# Mutating an antibody Fv against a Spirochaeta response regulator

The target was a response regulator receiver protein from Spirochaeta thermophila, possibly one domain of a larger protein. The site comprised a glycine-rich loop ending in two aromatic residues, the neighbouring loops and strands, and the C-terminal helix.

Target sequence: MRVLVVEDEFLSREKLSAFFSRYGAVDSAPSGQKARVLFERAIEEGLPYDCISVDLHLPDEDGLSLLASFIRREQEIGGGWFSKKLVISGDTQRNVVESAVRTGCDAYIAKPIRFKVLEERMRLIFR

Starting Fv: VH: QVQLVQSGAEVKKPGSSVKVSCKASGGTFSYIGISWVRQAPGQGLEWMGGIYFIDGTANYAQKFQGRVTITADESTSTAYMELSSLRSEDTAVYYCARVFKYNDFFNFWGQGTLVTVSS VL: DIVMTQSPDSLAVSLGERATINCKSSQSLGEALVFKIQLAWYQQKPGQPPKLLIYWYSNRASGVPDRFSGSGSGTDFTLTISSLQAEDVAVYYCQQFFDLPLTFGQGTKVEIK

The predicted pose of the binder on its target:
């Protein structure tokens, strides 16, 4: 499994990367711009990410806009490949969660991150 | 662009085995797999099992466990389905279909292989 | 095993009219905290392999006309053809991919009235 972690906060990014390492190779990005570079590089290599974890609050763009662009790109490729998309955010407002669902995320995980919850969510989306 | 080409029709006697091939071509990603789905004359679709090329992991429907063997040759992008101890009720069109790991819907299908089991 | 039950078994619809096909699963195809429902719809014409129409219960596959739409929740799902065309005469199957074994509905034959 290949996982992309998009998180601007260093400690959160390192903790998430360590967690996801149990599933396979992990790349991390501190920004939307870096995430886009890594995403496109994985496509060019023919080994796209299976899972993308995105914080909604990135320094350079809205995390839902980033996810929407990845989904559009996957649709444009047209081969039927779709990564699983996790939103991890401190924002728990109903309208924000509903927006993430409409964007096309597979799961929404509230901060602070509890690894038992994240493990269960991974089991459900990769069953 | 993506194509799945299956081996030709076969006529078999009860108690024998059949091995159907499915060659995948086109596409850009390494995480493909092949599922096998059969359809008896005038009947619906029935999933038999599948395999992913990258790890060689095969899964089988319990109904076929012990009679079906699904294998893959990554170097030729070809999957194989072998069904043993054939009976007349195994007469069907056998389809292969491409999947991606973790997304088990069938976006591309082979042309089908008719297997007829008769005395 | 998850049993998929379609209704009706056959359906006759006038050209340009709406066709509605129902599919019911024996258990929920989703989890409360996982947002994509693992259901697909296929079209099969005589002598041809099935063709993917809808995945994740409502997402149209590439190249599928806008007149095809999927909806539903929990255990109850619907495929709608908003304005039936002659080329839509086929058998339609729902399929769950929530749990192994993968299972299909028995099919719904759509004909012109």
């Amino acid at each position: 499994m290949r996982v992309l972690v998009v998180e601007d906060e260093f400690l959160s990014r390192e903790k998430l990367s360590a967690f996801f390492s149990r599933y396979g190779a992990v790349d991390s990005a501190p920004s939307g711009q870096k995430a886009r570079v890594l995403f496109e590089r994985a496509i060019e290599e023919g080994l796209p990410y299976d899972c993308i974890s995105v914080d909604l609050h990135l320094p350079d763009e809205d995390g839902l806009s980033l996810l929407a662009s990845f989904i559009r790109r996957e649709q444009e490729i047209g081969g039927g490949w779709f990564s699983k998309k996790l939103v991890i955010s401190g924002d728990t407002q109903r309208n924000v969660v509903e927006s993430a669902v409409r964007t096309g995320c597979d799961a929404y995980i509230a901060k602070p991150i509890r690894f038992k919850v994240l493990e269960e969510r991974m089991r459900l989306i990769f069953r | 662009q993506v194509q799945l080409v299956q081996s030709g029709a076969e006529v078999k006697k009860p108690g024998s085995s059949v091995k159907v091939s499915c060659k995948a071509s086109g596409g850009t990603f390494s995480y493909i797999g092949i599922s096998w789905v059969r359809q008896a004359p005038g009947q619906g679709l029935e999933w038999m099992g599948g395999i992913y090329f990258i790890d060689g992991t095969a899964n089988y429907a319990q109904k076929f466990q012990g009679r079906v063997t699904i294998t893959a040759d990554e170097s030729t992008s070809t999957a194989y389905m072998e069904l043993s101890s054939l009976r007349s009720e195994d007469t069907a069109v056998y389809y292969c279909a491409r999947v991606f790991k973790y997304n088990d819907f069938f976006n591309f299908w082979g042309q089908g292989t008719l297997v007829t089991v008769s005395s | 095993d998850i049993v998929m039950t379609q209704s009706p078994d056959s359906l006759a619809v006038s050209l340009g009219e709406r066709a509605t096909i129902n599919c019911k699963s024996s258990q929920s195809l989703g989890e409360a905290l996982v947002f994509k429902i693992q259901l697909a719809w296929y079209q099969q014409k005589p002598g041809q392999p099935p063709k993917l129409l809808i995945y994740w219960y409502s997402n149209r596959a590439s190249g599928v006309p806008d007149r095809f739409s999927g909806s539903g929740s929990g255990t109850d799902f619907t495929l709608t053809i908003s304005s039936l065309q002659a080329e839509d005469v086929a058998v339609y199957y729902c399929q769950q991919f929530f749990d192994l074994p993968l299972t299909f509905g028995q099919g719904t034959k759509v004909e012109i009235k």

All structures and effects on binding described here came from a prediction model rather than a laboratory experiment. Binder residues are labelled HC (heavy chain) or LC (light chain) and numbered sequentially along each chain; unlabelled residues belong to the target. The starting Fv served as the first running best.

## Step 1: HC S30Y + LC Q38E + LC F98E

The predicted verdict on this trio was reduced binding. In CDR-H1, HC Ser30 had hydrogen-bonded to the Gly46 backbone, whereas tyrosine only rested against Leu47. LC Glu98 still touched Arg127 but lost its backbone hydrogen bond, and HC Phe105 left Phe82. These losses perhaps outweighed a new salt bridge from LC Glu38 to Lys84.

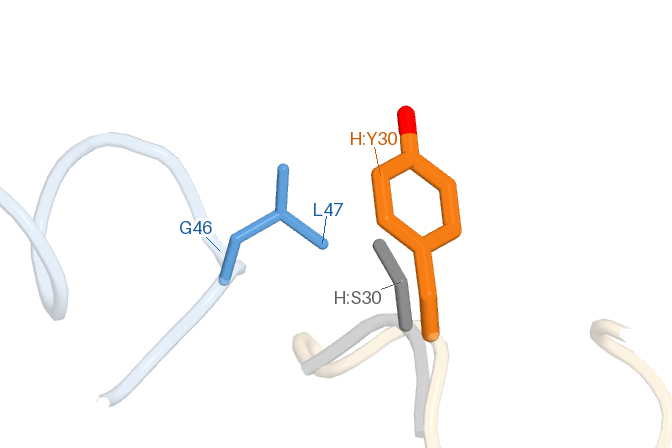
HC S30Y beside Gly46 and Leu47, with the old side chain gray, the new one orange and target residues blue. Dashes in these pictures mark polar contacts in a single prediction; the discussion ignores those that don't recur across predictions.

## Step 2: HC Y102P + LC L33I + LC Y55N

With these mutations in place, the modelled binder appeared to fall far short of the running best. HC Tyr102, in CDR-H3, had lain against Met1 and Phe126 and hydrogen-bonded through its backbone to Lys84. LC Leu33 had touched Arg121, and LC Tyr55 Phe82. The variant had no reliable pose, though proline may have distorted the loop.

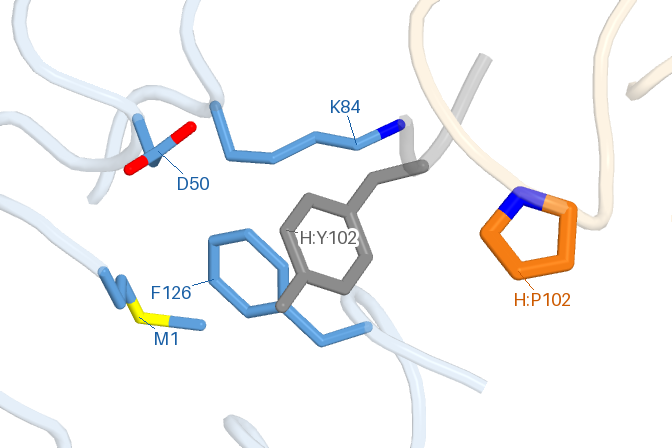
HC Y102P laid onto the earlier design's pose, near Met1, Lys84 and Phe126.

## Step 3: HC S30G + HC Y102R + LC Y55G + LC D99R

This variant seemed, in the prediction, to bind far less strongly than the running best. Its placement was uncertain. It removed two contacting aromatic rings and put arginine where LC Asp99 had paired with Arg127, so lost packing and charge repulsion were both plausible causes.

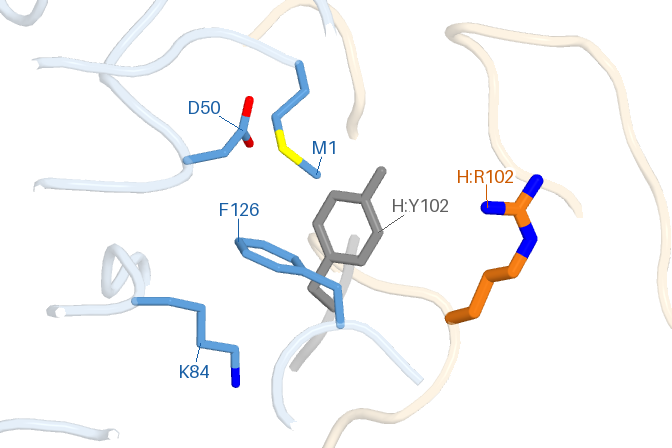
HC Y102R laid onto the earlier design's pose, near Met1, Lys84 and Phe126.

## Step 4: HC S30D + HC F108M + LC Y55T + LC F98I

The model said these four mutations weakened the interface. HC Asp30 kept the backbone-to-backbone bond with Gly46, but HC Met108 lost Gly79, LC Thr55 lost Phe82, and LC Ile98 lost the hydrogen bond to Arg127. HC Phe105 also left Phe82, stripping that ring of two aromatic partners.

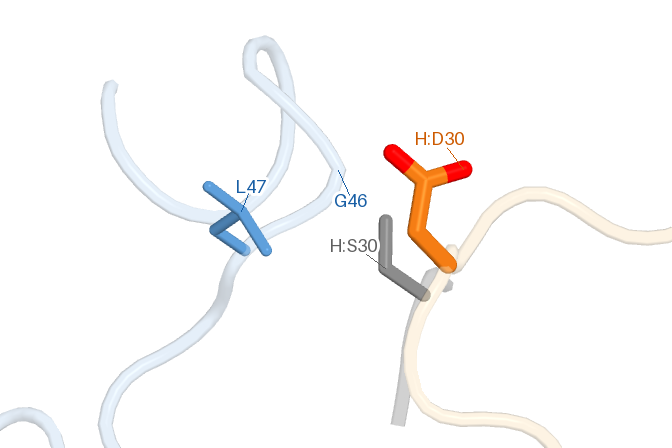
HC S30D beside Gly46 and Leu47.

## Step 5: HC K101M + LC F35Q

The computed verdict on HC K101M + LC F35Q was greatly reduced binding. HC Lys101 had only grazed Trp81. LC Phe35, in CDR-L1, had nestled against Val101, Cys105, Asp106, Ala107 and Tyr108, with a backbone bond to Asp106. No dependable pose emerged, but putting polar glutamine on this largely hydrophobic patch was the likelier cause.

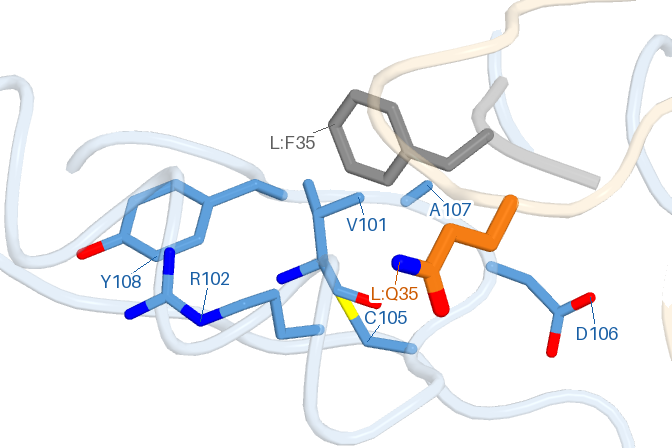
LC F35Q laid onto the earlier design's pose, near Val101, Cys105, Asp106, Ala107 and Tyr108.

## Step 6: HC F29Y + HC F105E + LC W56L

With this set in place, predicted binding fell well below that of the running best. HC Phe29 had sat among Ile43, Gly46, Pro48, Ile77 and Trp81, greasy surroundings for an added hydroxyl. HC Phe105 and LC Trp56 had both pressed against Phe82. The model could not settle on a pose, and any of the three mutations might have been responsible.

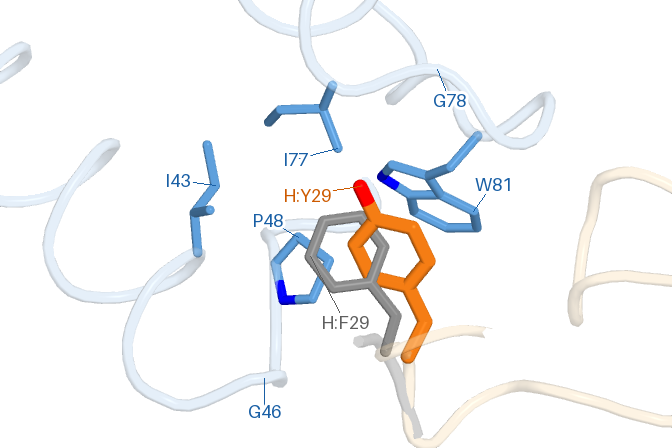
HC F29Y among Ile43, Gly46, Pro48, Ile77 and Trp81.

## Step 7: HC I32P + HC K101I + HC Y102F + LC L102W

It seemed from the model that this variant bound much less strongly than the running best. Only HC Tyr102 had made substantial contacts, and it lost merely a hydroxyl. With no trustworthy pose, contacts could not explain the drop; proline may have reshaped CDR-H1.

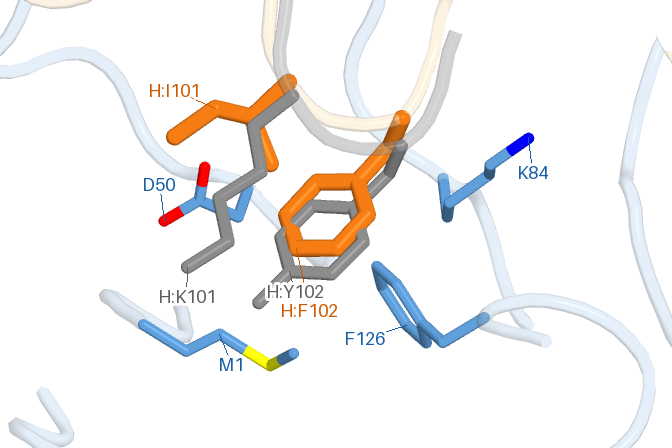
HC Y102F and HC K101I near Met1, Asp50, Lys84 and Phe126.

## Step 8: HC Y31R + HC K101R + HC Y102H + HC N107S

The model said this combination strengthened the interface. HC Tyr31 had lain against Leu47, Asp50 and Trp81; arginine instead formed a salt bridge with Asp50 and a hydrogen bond to the Pro48 backbone. HC His102 kept the Lys84 and Phe126 contacts, HC Arg101 made no lasting contact, and HC Ser107 gave up a hydrogen bond to Gly79. The new charge pair was an appealing explanation, though never tested alone. All four mutations entered the running best.

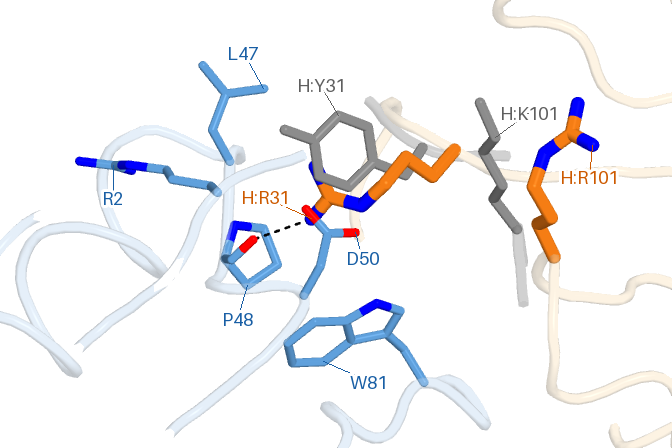
HC Y31R and HC K101R near Pro48, Asp50 and Trp81.

## Step 9: HC F105L + LC F35H

The predicted verdict on HC F105L + LC F35H was sharply reduced binding. HC Leu105 scarcely reached Phe82. LC His35 only brushed Val101, losing the rest of the patch and the Asp106 backbone bond, while LC Glu31 and LC Val34 came away from the C-terminal helix. The smaller, more polar ring apparently could not anchor CDR-L1.

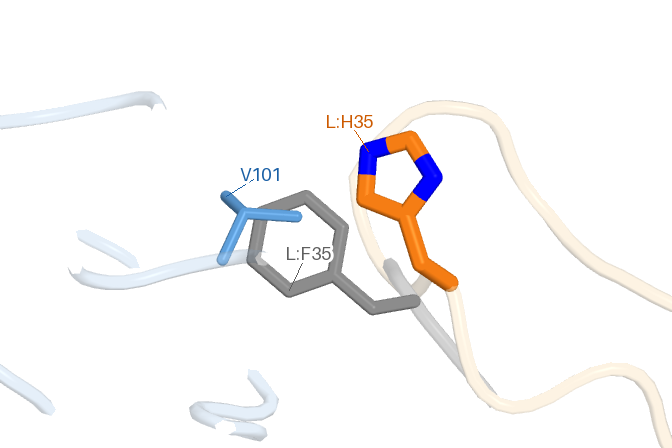
LC F35H near Val101, with the old binder laid onto the new pose.

## Step 10: HC F100Q + HC F108L + LC L33M + LC D99K

With these four in place, the modelled binder appeared to match the running best. HC Gln100 lost Gly80 but kept Trp81 and added a hydrogen bond to the Phe82 backbone. LC Met33 still touched Arg121. HC Leu108 lost Gly79, and LC Lys99 lost the Arg127 salt bridge. Gains and losses may have cancelled, and the mutations were not kept.

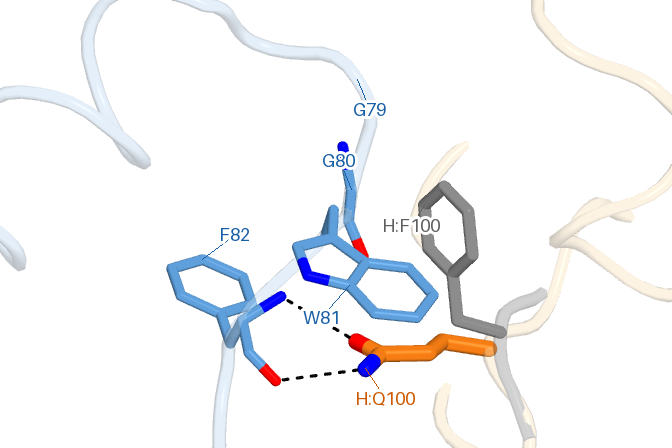
HC F100Q beside Gly79, Gly80, Trp81 and Phe82.

## Step 11: HC F100I + HC F108E + LC L33Y + LC F35L

This variant seemed, by prediction, to bind far more weakly than the running best. It could not be placed with confidence. Three contacting phenylalanines had gone: two from the glycine-rich loop, whose exposed backbone suits flat rings, and one from the Val101 patch. Leucine's hydrophobicity alone may not have sufficed there.

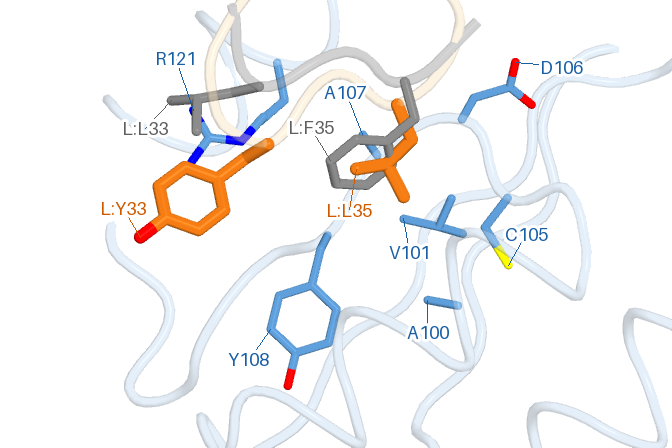
LC F35L and LC L33Y near Val101, Asp106, Tyr108 and Arg121.

## Step 12: HC T28S + HC F100Y + LC G30Q

The model said these three mutations strengthened the interface. HC Tyr100 covered Gly80 and Trp81 as phenylalanine had, HC Ser28 still just skimmed Gly46, and LC Gln30 stayed clear of the target. Nearby, LC Glu31 gained contact with Arg127, but the contacts gave no clear reason for the improvement. The variant became the running best.

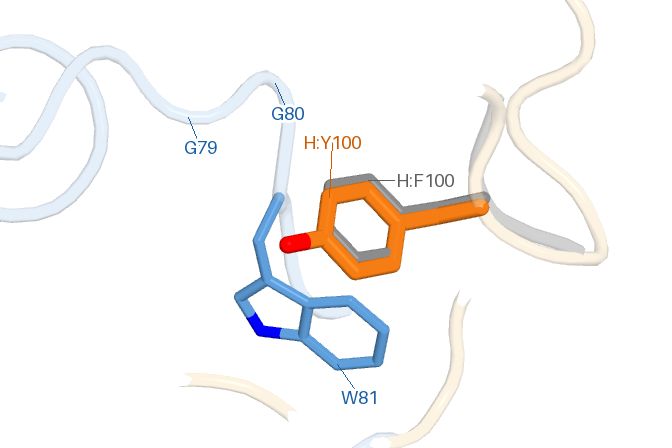
HC F100Y beside Gly79, Gly80 and Trp81.

## Step 13: HC R98Y + HC Y100L

The computed verdict on HC R98Y + HC Y100L was a large loss of binding. HC Arg98 had hydrogen-bonded to the Gly79 backbone, which tyrosine merely leaned on. HC Leu100 kept Trp81 but lost Gly80, and HC Phe29 slipped off Ile43. Weakening two holds on the same loop probably loosened the fit.

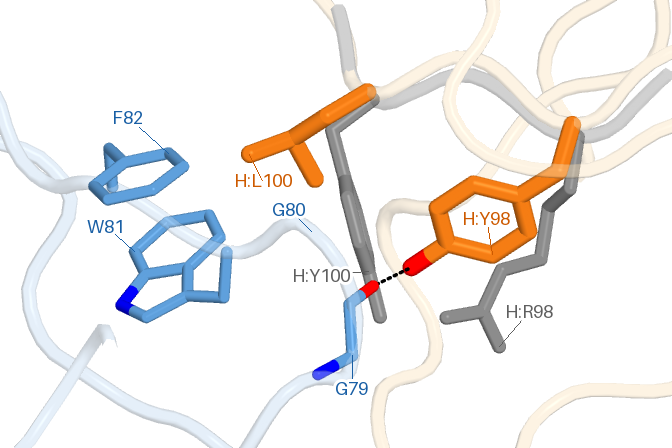
HC Y100L and HC R98Y beside Gly79, Gly80, Trp81 and Phe82.

## Step 14: LC A32P + LC L102W

With LC A32P + LC L102W in place, the binder was predicted to outbind the running best. LC Pro32 only grazed Leu124, and LC Trp102 made no persistent target contact. HC Arg31 and HC Asn103 even lost hydrogen bonds to Pro48 and Lys84, respectively, so contacts did not explain the gain. Proline may have stiffened CDR-L1, or tryptophan may have improved packing within the Fv. Both were carried forward.

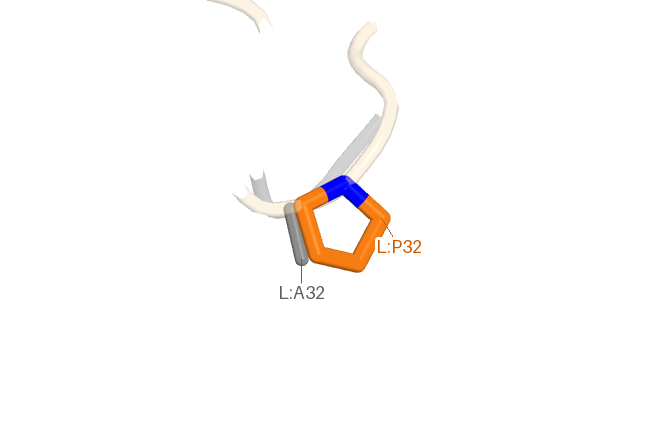
LC A32P, with no target residue close enough to be drawn.

## Step 15: HC S28N + HC Y100I + HC F108Y + LC E31Q

It seemed from the model that this variant bound less strongly than the running best. HC Ile100 retained Gly80 and Trp81, but HC Tyr108 lost Gly78 and HC Asn28 drifted from Gly46. In the running best, LC Glu31 had formed a salt bridge with Arg127; neutral glutamine kept only Leu124, which plausibly contributed to the decline.

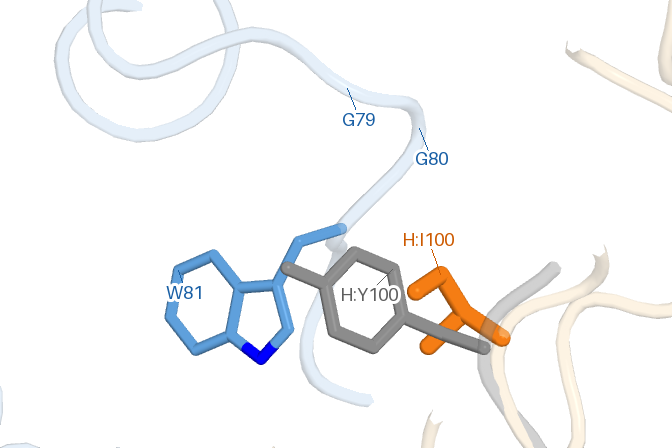
HC Y100I beside Gly79, Gly80 and Trp81.

## The resulting design

The best design came from step 14 and carried HC T28S + Y31R + F100Y + K101R + Y102H + N107S and LC G30Q + A32P + L102W. Its interface was modelled with confidence, and it was predicted to bind far better than the starting Fv.

Final Fv: VH: QVQLVQSGAEVKKPGSSVKVSCKASGGSFSRIGISWVRQAPGQGLEWMGGIYFIDGTANYAQKFQGRVTITADESTSTAYMELSSLRSEDTAVYYCARVYRHNDFFSFWGQGTLVTVSS VL: DIVMTQSPDSLAVSLGERATINCKSSQSLQEPLVFKIQLAWYQQKPGQPPKLLIYWYSNRASGVPDRFSGSGSGTDFTLTISSLQAEDVAVYYCQQFFDLPWTFGQGTKVEIK

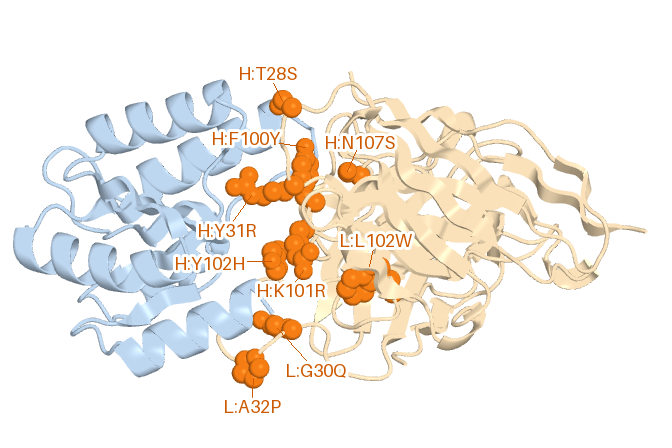
The whole final complex, with the target pale blue, the binder pale orange and side chains that differ from the start as orange spheres.

## What the target wanted from a binder

Mutations always came in groups, so individual preferences remained inferences. The predictions favored aromatic anchors: LC Phe35 on the Val101 patch, HC Phe29 among Ile43, Pro48 and Ile77, and HC Phe105, LC Tyr55 and LC Trp56 around Phe82. Along the glycine-rich loop they favored flat rings at HC 100 and HC 108, with HC Arg98 bonding to the backbone, although a variant with HC Gln100 and HC Leu108 held level.

Around these anchors they favored complementary charges: HC Arg31 against Asp50, LC Lys36 against Asp106, and LC Glu31 against Arg127. LC Asp99 also paired with Arg127 but looked less essential. HC Ser30, HC His102 and LC Phe98 supplied backbone hydrogen bonds.

The predictions argued against replacing LC Phe35, since every variant with glutamine, histidine or leucine there fell far behind. They also discouraged thinning the rings around Phe82, placing leucine or isoleucine at HC 100, and giving up the backbone bonds to Gly79 from HC Arg98 and to Arg127 from LC Phe98.